The starting design is a nanobody set against a DUF1214 domain-containing protein from Pseudomonadota; the target sequence may cover just one domain. All structures and binding effects described here are computed, and none has been measured. Residues are numbered sequentially along each chain, not by an antibody scheme.

Target: MGALGGEELRPHLASITSRASIHSPEGHRHPLRRGRHPHAGEYKLKVNDVPVGGFWSISVYNADGYFEPNDLNAYSLNNVTAKKDKDCSIEVQFGGCTENSVNCLPIVQGWNYMVRLYRPHKETLDGAWKFPAAMLAK

Starting nanobody: QVQLVESGGGLVQAGGSLRLSCAASGFMFSVHNSYWYRQAPGKEREWVAAILAKSGYTEYADSVKGRFTISRDNAKNTVYLQMNSLKPEDTAVYYCYVESFYDYWGQGTQVTVSA

Modelled complex:
């Protein structure tokens, strides 16, 4: 683990944490106090054409960096098993999950997520391409 | 507190088989994705195989597909790599990796395949 609130970009594995993107980047979404609203609402990201030779995963962690037990037993997802839309994009929802939710990862106060890209291509390593940030949807 | 202990490496002739084990402790092993990587002298560490916790889905690097099998035993907190039809090109240190916020790596086990 090389970076906090950022990226560790290596040829075999790129790790990108959401810490900066979970804080309200602007006031037009929620009035946000650090640590008070991360689990309120629903967040989404949508991604396609992720430049990897392998695959990618997204995991949700609590504030301490651990999985938080939940009734859905849902902690991570990946591009191999996630449900794809007709255009092959994958939409991921954070929070507001029920047993009928698709590609949904439960969240808790202080949550963050980490994207891992296995065998990332050059454009990930040089920053020309970036994994989309989760944005408040409700 | 988290530990990953690899075993099962050694010297084997081409065409032979080895089974690697990685015993895990100190975390909720059953819900974490597990991987095998390897590193040959002078090369970058490369992914070999993955087993995903939720589905049990497995995936392999093209160079080992059909010859290597990853599996896990949640009761023993252990992930395995069965390596068959070994080639000299498979010579490397093999590392167990568990996907978590802190990224846990084992110490590695040497596999040497002689011609």
């Amino acid at each position: 683990m090389g970076a906090l609130g950022g990226e560790e970009l290596r040829p075999h594995l790129a790790s990108i944490t959401s810490r900066a993107s979970i804080h309200s980047p602007e006031g037009h979404r929620h009035p946000l106090r650090r640590g008070r609203h991360p689990h309120a609402g629903e967040y989404k990201l949508k991604v396609n054409d992720v430049p990897v030779g392998g695959f990618w995963s997204i995991s949700v962690y609590n504030a301490d960096g651990y999985f938080e037990p939940n009734d859905l037993n849902a902690y991570s997802l990946n591009n191999v098993t996630a449900k794809k839309d007709k255009d092959c994009s994958i939409e991921v929802q954070f929070g507001g999950c029920t047993e009928n939710s698709v590609n949904c990862l439960p969240i808790v106060q202080g949550w963050n997520y980490m994207v891992r890209l296995y065998r990332p291509h050059k454009e990930t390593l040089d920053g020309a391409w970036k994994f989309p940030a989760a944005m408040l949807a409700k | 507190q988290v530990q990953l202990v690899e075993s099962g490496g050694g010297l084997v002739q081409a065409g032979g088989s080895l089974r690697l084990s990685c015993a895990a402790s100190g975390f909720m092993f059953s819900v974490h994705n597990s991987y095998w990587y390897r590193q040959a002298p002078g090369k970058e560490r490369e992914w070999v195989a993955a087993i995903l916790a939720k589905s049990g889905y497995t995936e392999y690097a093209d160079s080992v597909k059909g010859r290597f099998t990853i599996s896990r035993d949640n009761a023993k907190n252990t992930v395995y790599l069965q390596m068959n039809s070994l080639k000299p090109e498979d010579t490397a240190v093999y590392y167990c990796y568990v996907e978590s916020f802190y990224d846990y790596w084992g110490q590695g086990t040497q596999v040497t395949v002689s011609a």

The binder lies across a group of target strands and their adjoining loops. Its CDR1 residues M28, V31 and H32 gather around target F67, while Y35, A50 and L52 surround target F55. In CDR3, binder E99 hydrogen-bonds to target S57 and Y118, and binder Y97, S100 and D103 engage target R116. Framework residues Y37 and W47 reach target H12 and R119.

The first variant changes F to W at position 101, in CDR3, and is predicted to be neutral for binding. Tryptophan keeps phenylalanine's contacts with target R19, Y61, G65 and M114 and adds T17 and N112, but loses a backbone hydrogen bond to Y61. These effects may cancel, and F101 stays.

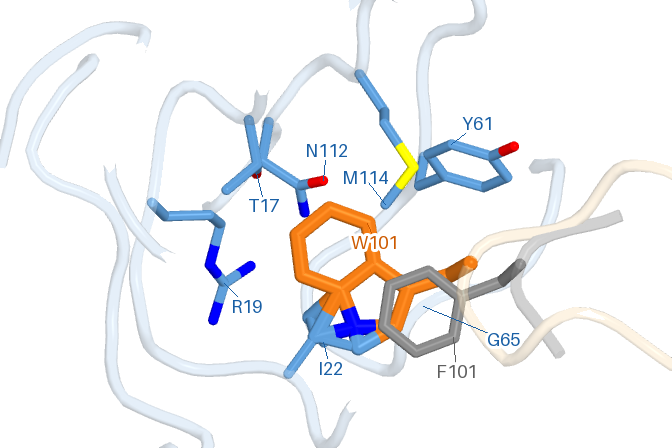
F to W at position 101 beside target R19, Y61, G65 and M114, with the old side chain gray, the new one orange and target residues blue. Throughout, dashed lines are the polar contacts of just the one model drawn; a bond that most other predictions lack is treated as absent in the text.

With Y to L at position 35, in CDR1, predicted binding rises sharply. Tyrosine touches target F55 and hydrogen-bonds to target Y118, whereas leucine keeps only a nonpolar contact with Y118. The framework also resettles, with binder Y37 leaving target H12 for a hydrogen bond to S18. A smaller side chain may let the surfaces seat better, outweighing the lost bond. This becomes the running best.

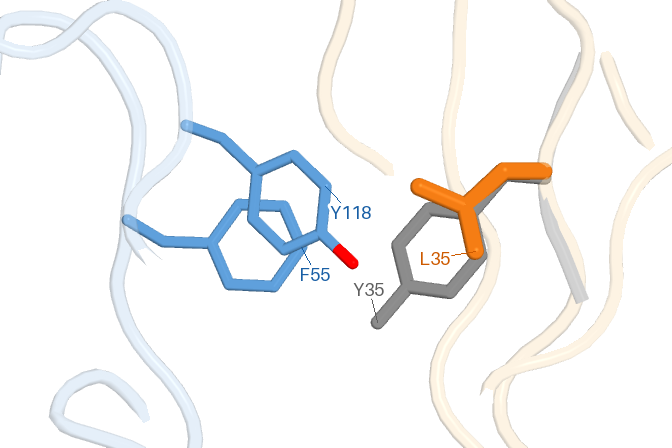
Y to L at position 35, with target F55 and Y118.

Once L becomes Y at position 52, in CDR2, the binder is expected to hold the target far more loosely. Both residues contact target F55 and N78, so the local contacts do not explain the drop, although binder Y37 loses its bond to target S18. The hydroxyl may be poorly accommodated. L52 is kept.

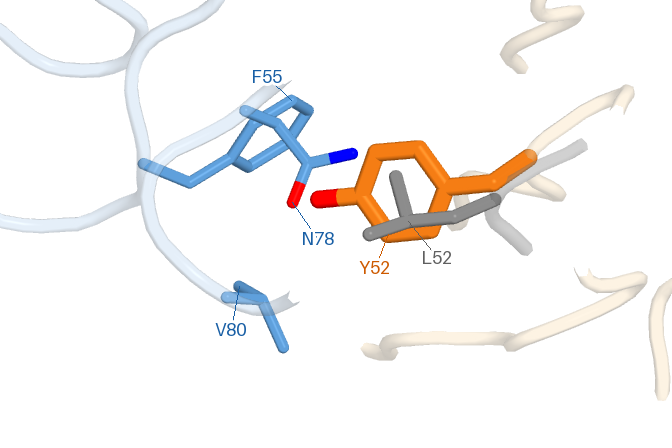
L to Y at position 52, with target F55, N78 and V80.

Substituting A to L at position 50, also in CDR2, is destabilizing for binding in the model. Leucine meets target F55 just as alanine does, but binder Y37 returns to target H12 and binder D103 comes near the like-charged target E8. The space against F55 probably suits only a small side chain, and alanine remains.

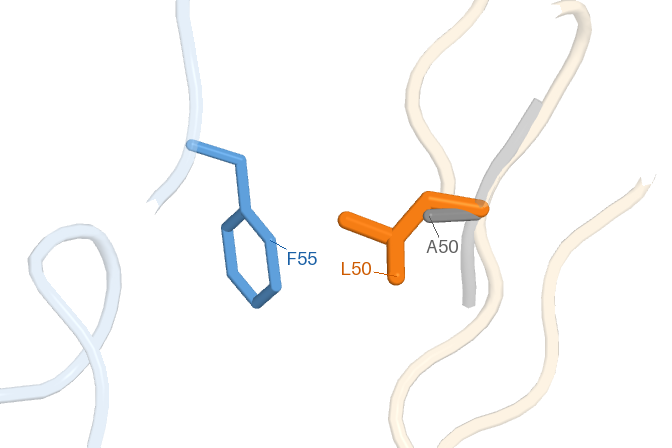
A to L at position 50, with target F55.

With K to N at position 54, in CDR2, computed binding stays level. Lysine's hydrogen bond to the backbone of target N73 gives way to glancing contacts with target S76, N78 and T81. That bond seems to contribute little, and the running best is unchanged.

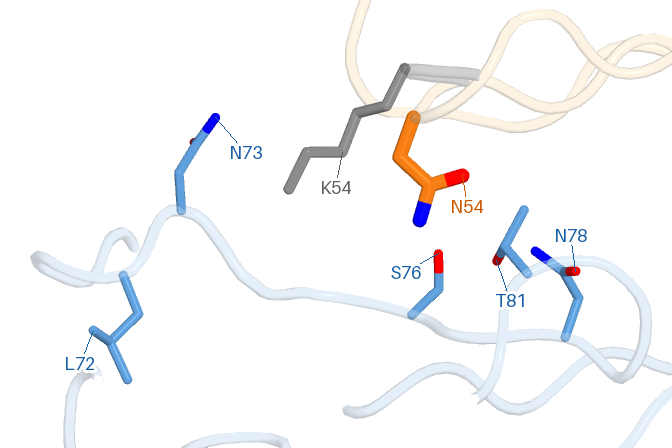
K to N at position 54, with target N73, S76, N78 and T81.

After E becomes D at position 59, in CDR2, the binder is predicted to bind about as before. Glutamate lies against target F55, while the shorter aspartate instead forms a salt bridge with target R119. Water competes for surface charges, which may be why the new pairing brings no advantage. It is not carried forward.

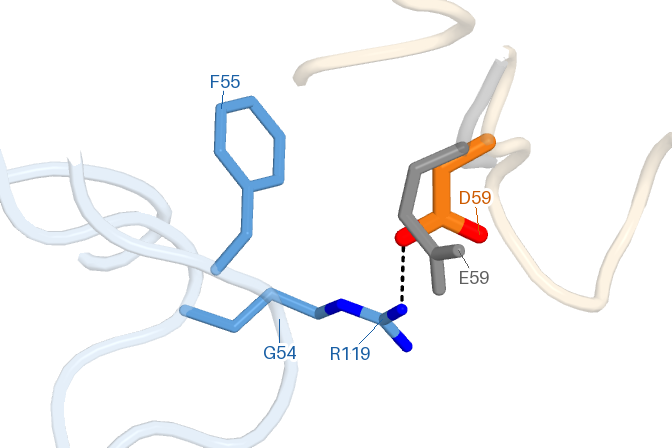
E to D at position 59, with target F55 and R119.

The next variant, E to V at position 59, is predicted to stabilize binding. Valine keeps the contact with target F55, and a compact nonpolar group plausibly suits that ring better than an acid does. Binder L35 now reaches F55 too, binder L52 reaches target V80, and binder Y37 trades target S18 for Y118. This is the new running best.

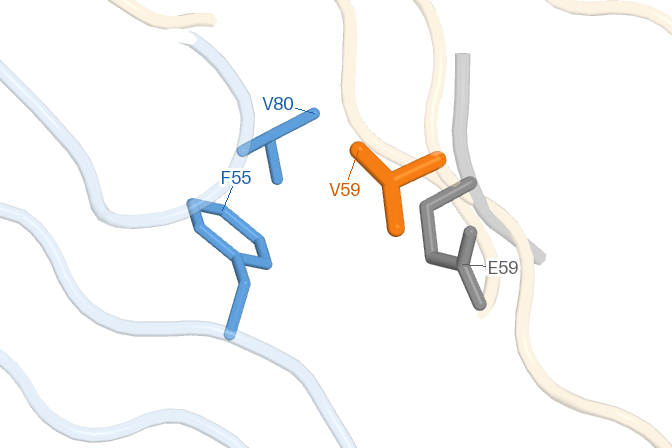
E to V at position 59, with target F55 and V80.

With L to W at position 35, modelled binding falls steeply. Tryptophan touches the same target residues, F55 and Y118, but binder Y37 loses Y118 and binder W47 loses target G54 and F55. New CDR3 contacts with target R10 and I22 do not make up for it. Together with the tyrosine result, this suggests that large rings here prop the surfaces apart. L35 stays.

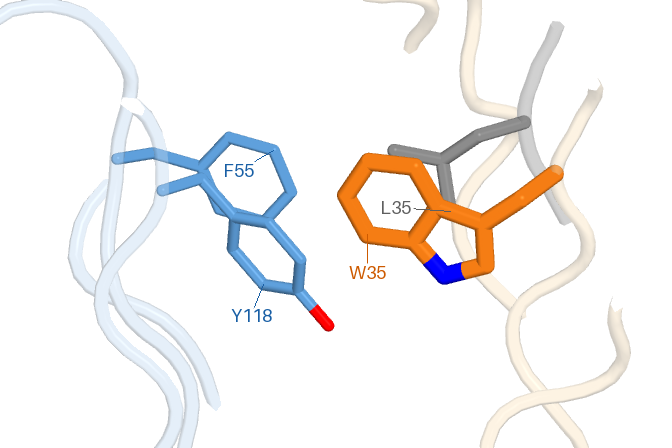
L to W at position 35, with target F55 and Y118.

Once V becomes W at position 59, the binder is predicted to bind more loosely. Tryptophan adds target V80 to valine's contact with F55, yet binder L35 and L52 both lose F55. The larger residue appears to gain its reach at its neighbours' expense, so valine is retained.

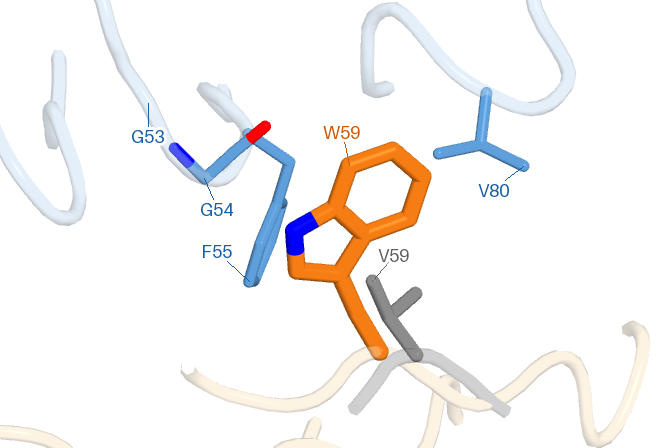
V to W at position 59, with target F55 and V80.

Changing E to Q at position 99, in CDR3, is strongly destabilizing by prediction. Glutamine preserves the hydrogen bonds to target S57 and Y118, adds one to S59 and still lies against R116. What it lacks is negative charge, which probably matters beside that arginine. E99 is kept.

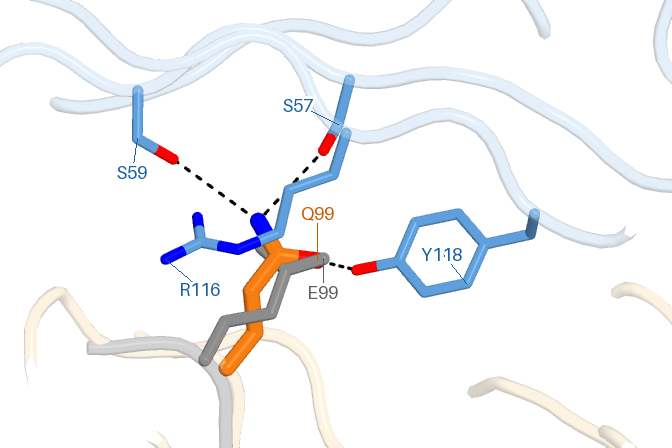
E to Q at position 99, with target S57, S59, R116 and Y118.

With V to L at position 31, in CDR1, and E to M at position 99, expected binding falls a long way. Leucine keeps valine's contacts with target F67 and Y75. Methionine touches target L13, R116 and Y118 but loses glutamate's hydrogen bonds, and the binder shifts on the target. Removing the acid is the likelier cause, given the glutamine result, though this variant cannot separate the substitutions. Neither is adopted.

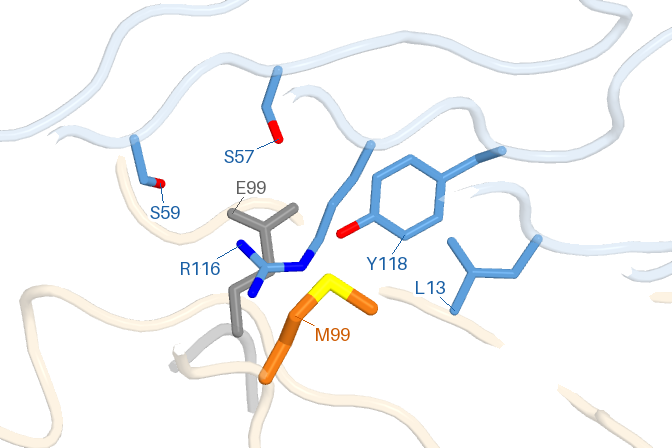
E to M at position 99, with target L13, S57, R116 and Y118.

When A becomes K at position 50, the binder is predicted to bind far more weakly. Alanine sits against target F55, whereas the lysine variant has no reliably modelled placement, so its contacts cannot be read. A long, charged side chain would plausibly fit badly where even leucine is unfavorable. A50 stays.

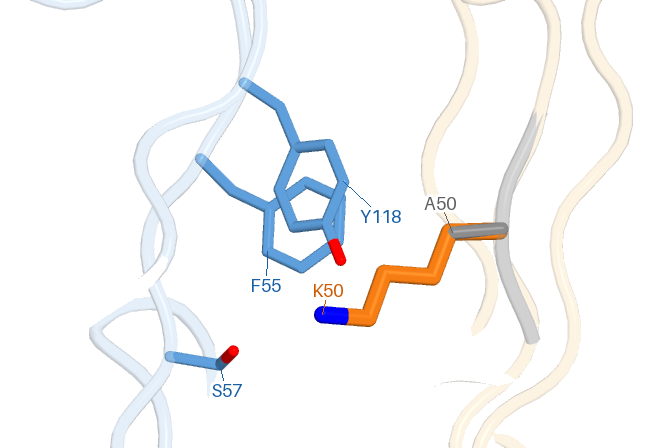
A to K at position 50, laid onto the earlier design's pose, with target F55, S57 and Y118.

Combining N to Y at position 33, in CDR1, with L to F at position 52 is stabilizing in the prediction. Asparagine only grazes target S57 and S76, while tyrosine rests on both, extends to L77 and N78, and hydrogen-bonds to N78. Phenylalanine keeps leucine's contacts with target F55, N78 and V80 and adds T81. The pair seems to fill this patch more completely, though neither can be credited alone. Both enter the running best.

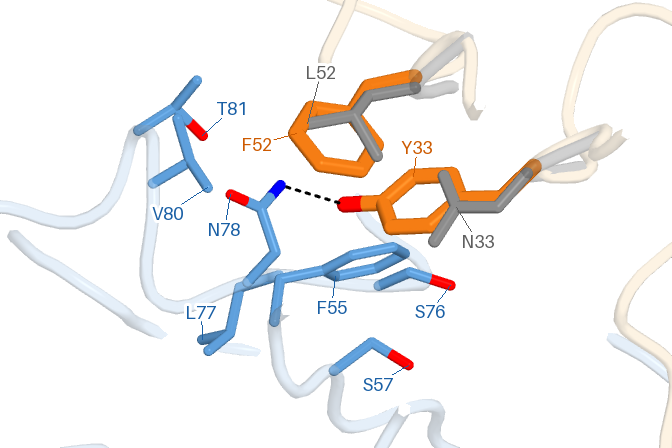
N to Y at position 33 and L to F at position 52, with target F55, S57, S76, L77, N78, V80 and T81.

With V to S at position 31, predicted binding holds steady. Serine touches target F67 and Y75 as valine does, suggesting that this contact does not need a nonpolar side chain. The running best keeps valine.

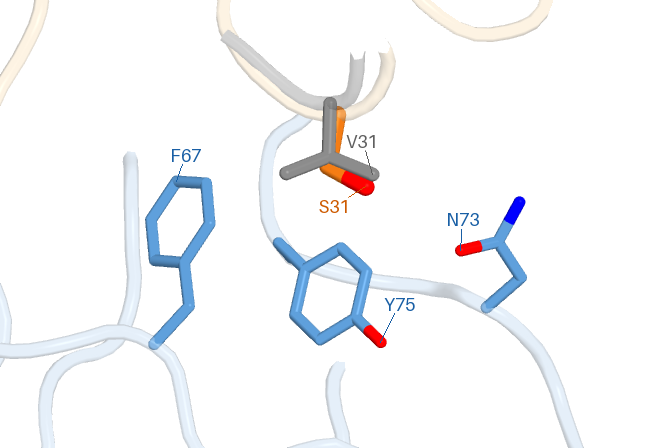
V to S at position 31, with target F67 and Y75.

Once E becomes Y at position 99, the binder is expected to bind much more loosely. In the running best, glutamate makes a salt bridge with target R116 as well as its hydrogen bonds to S57 and Y118. The tyrosine variant cannot be placed with confidence. Like glutamine and methionine, tyrosine lacks the charge, and its bulk may add to the cost. E99 remains.

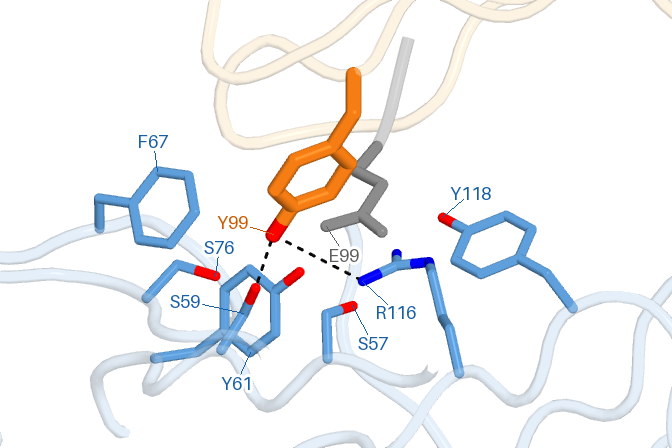
E to Y at position 99, with target S57, R116 and Y118.

Pairing Y to N at position 33 with Y to F at position 97, in CDR3, is computed to be neutral. Asparagine gives up tyrosine's broad contact and its bond to target N78, merely brushing S76. Phenylalanine stays against target L13 and Y118 but loses the hydrogen bond to R116, and binder E99 loses its salt bridge. The contacts do not explain why so little changes. The result hints that F52 supplies much of the earlier gain, unless the two substitutions here offset each other. Neither is kept.

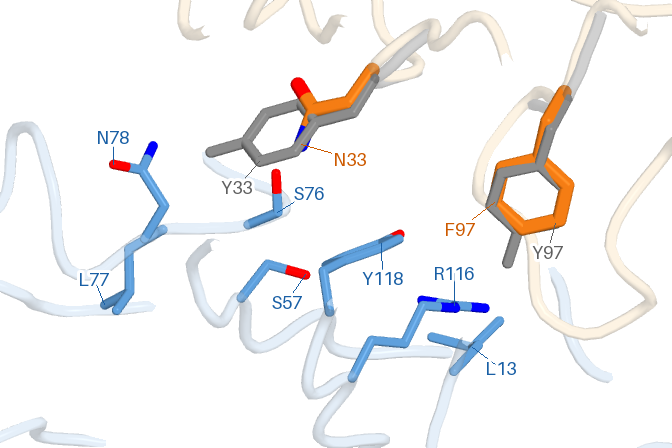
Y to N at position 33 and Y to F at position 97, with target L13, S76, N78, R116 and Y118.

With F to H at position 52 and Y to S at position 104, in CDR3, modelled binding drops sharply. Histidine loses target F55 and V80 and only skims N78 and T81, while neither residue at 104 makes a lasting target contact. A polar ring at 52 is the likelier problem, consistent with the tyrosine result there, but position 104 could affect how CDR3 folds. Both are set aside.

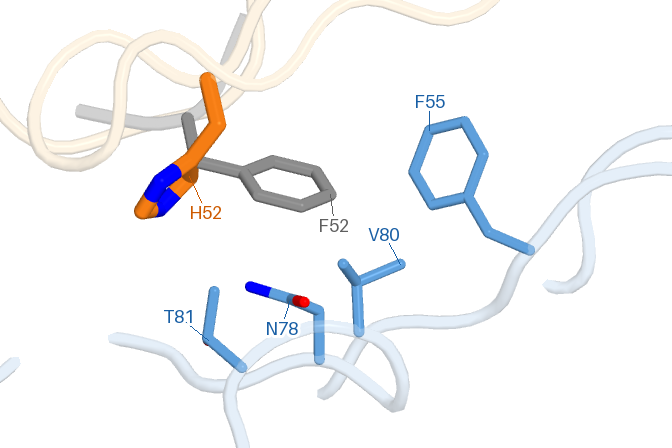
F to H at position 52, with target F55, N78, V80 and T81.

After K becomes Y at position 54, the binder is predicted to bind much as before. Lysine, which in the running best hydrogen-bonds to the backbone of target L72, is replaced by a ring lying against target N73 and Y75. As with asparagine, different contacts give a similar result, so the position appears permissive. K54 stays.

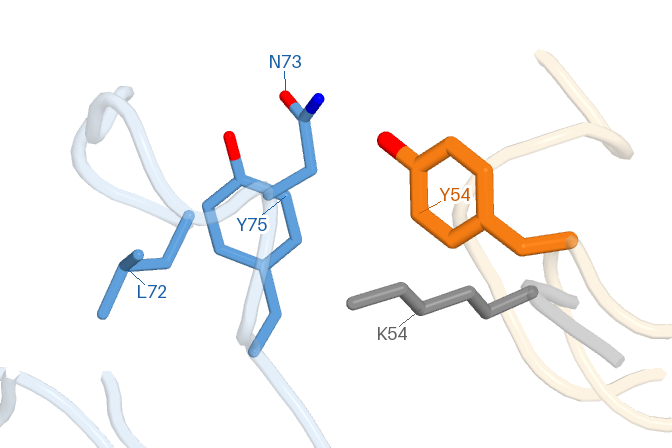
K to Y at position 54, with target L72, N73 and Y75.

The best design overall carries N to Y at position 33, Y to L at position 35, L to F at position 52 and E to V at position 59. It is predicted to bind far better than the start, and its interface is modelled with confidence.

Final nanobody: QVQLVESGGGLVQAGGSLRLSCAASGFMFSVHYSLWYRQAPGKEREWVAAIFAKSGYTVYADSVKGRFTISRDNAKNTVYLQMNSLKPEDTAVYYCYVESFYDYWGQGTQVTVSA

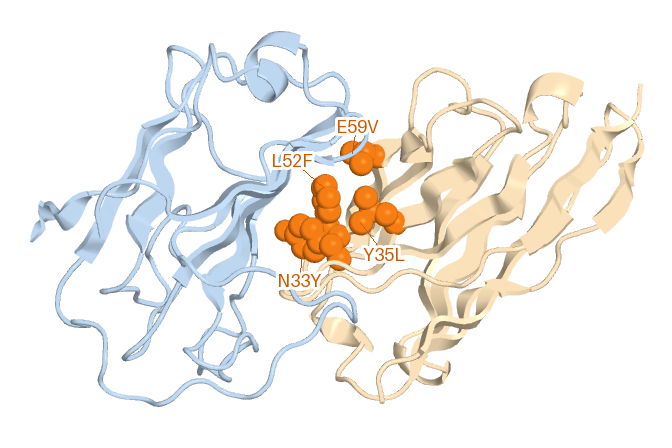
The final complex, with the target pale blue, the binder pale orange and the side chains that differ from the start as orange spheres.

The predictions favor a closely fitted nonpolar cluster around target F55 and V80: leucine at binder position 35, alanine at 50, phenylalanine at 52 and valine at 59. They also favor glutamate at binder position 99, facing target S57, R116 and Y118, with the supporting CDR3 contacts from S100 and D103 retained but untested. Tyrosine at 33 fits along target S76 to N78, though it may be dispensable. Binder positions 31, 54 and 101 tolerate the single substitutions tried, without predicted gain. The predictions argue against large rings at 35, tryptophan at 59, longer side chains at 50, polar rings at 52 and loss of the negative charge at 99.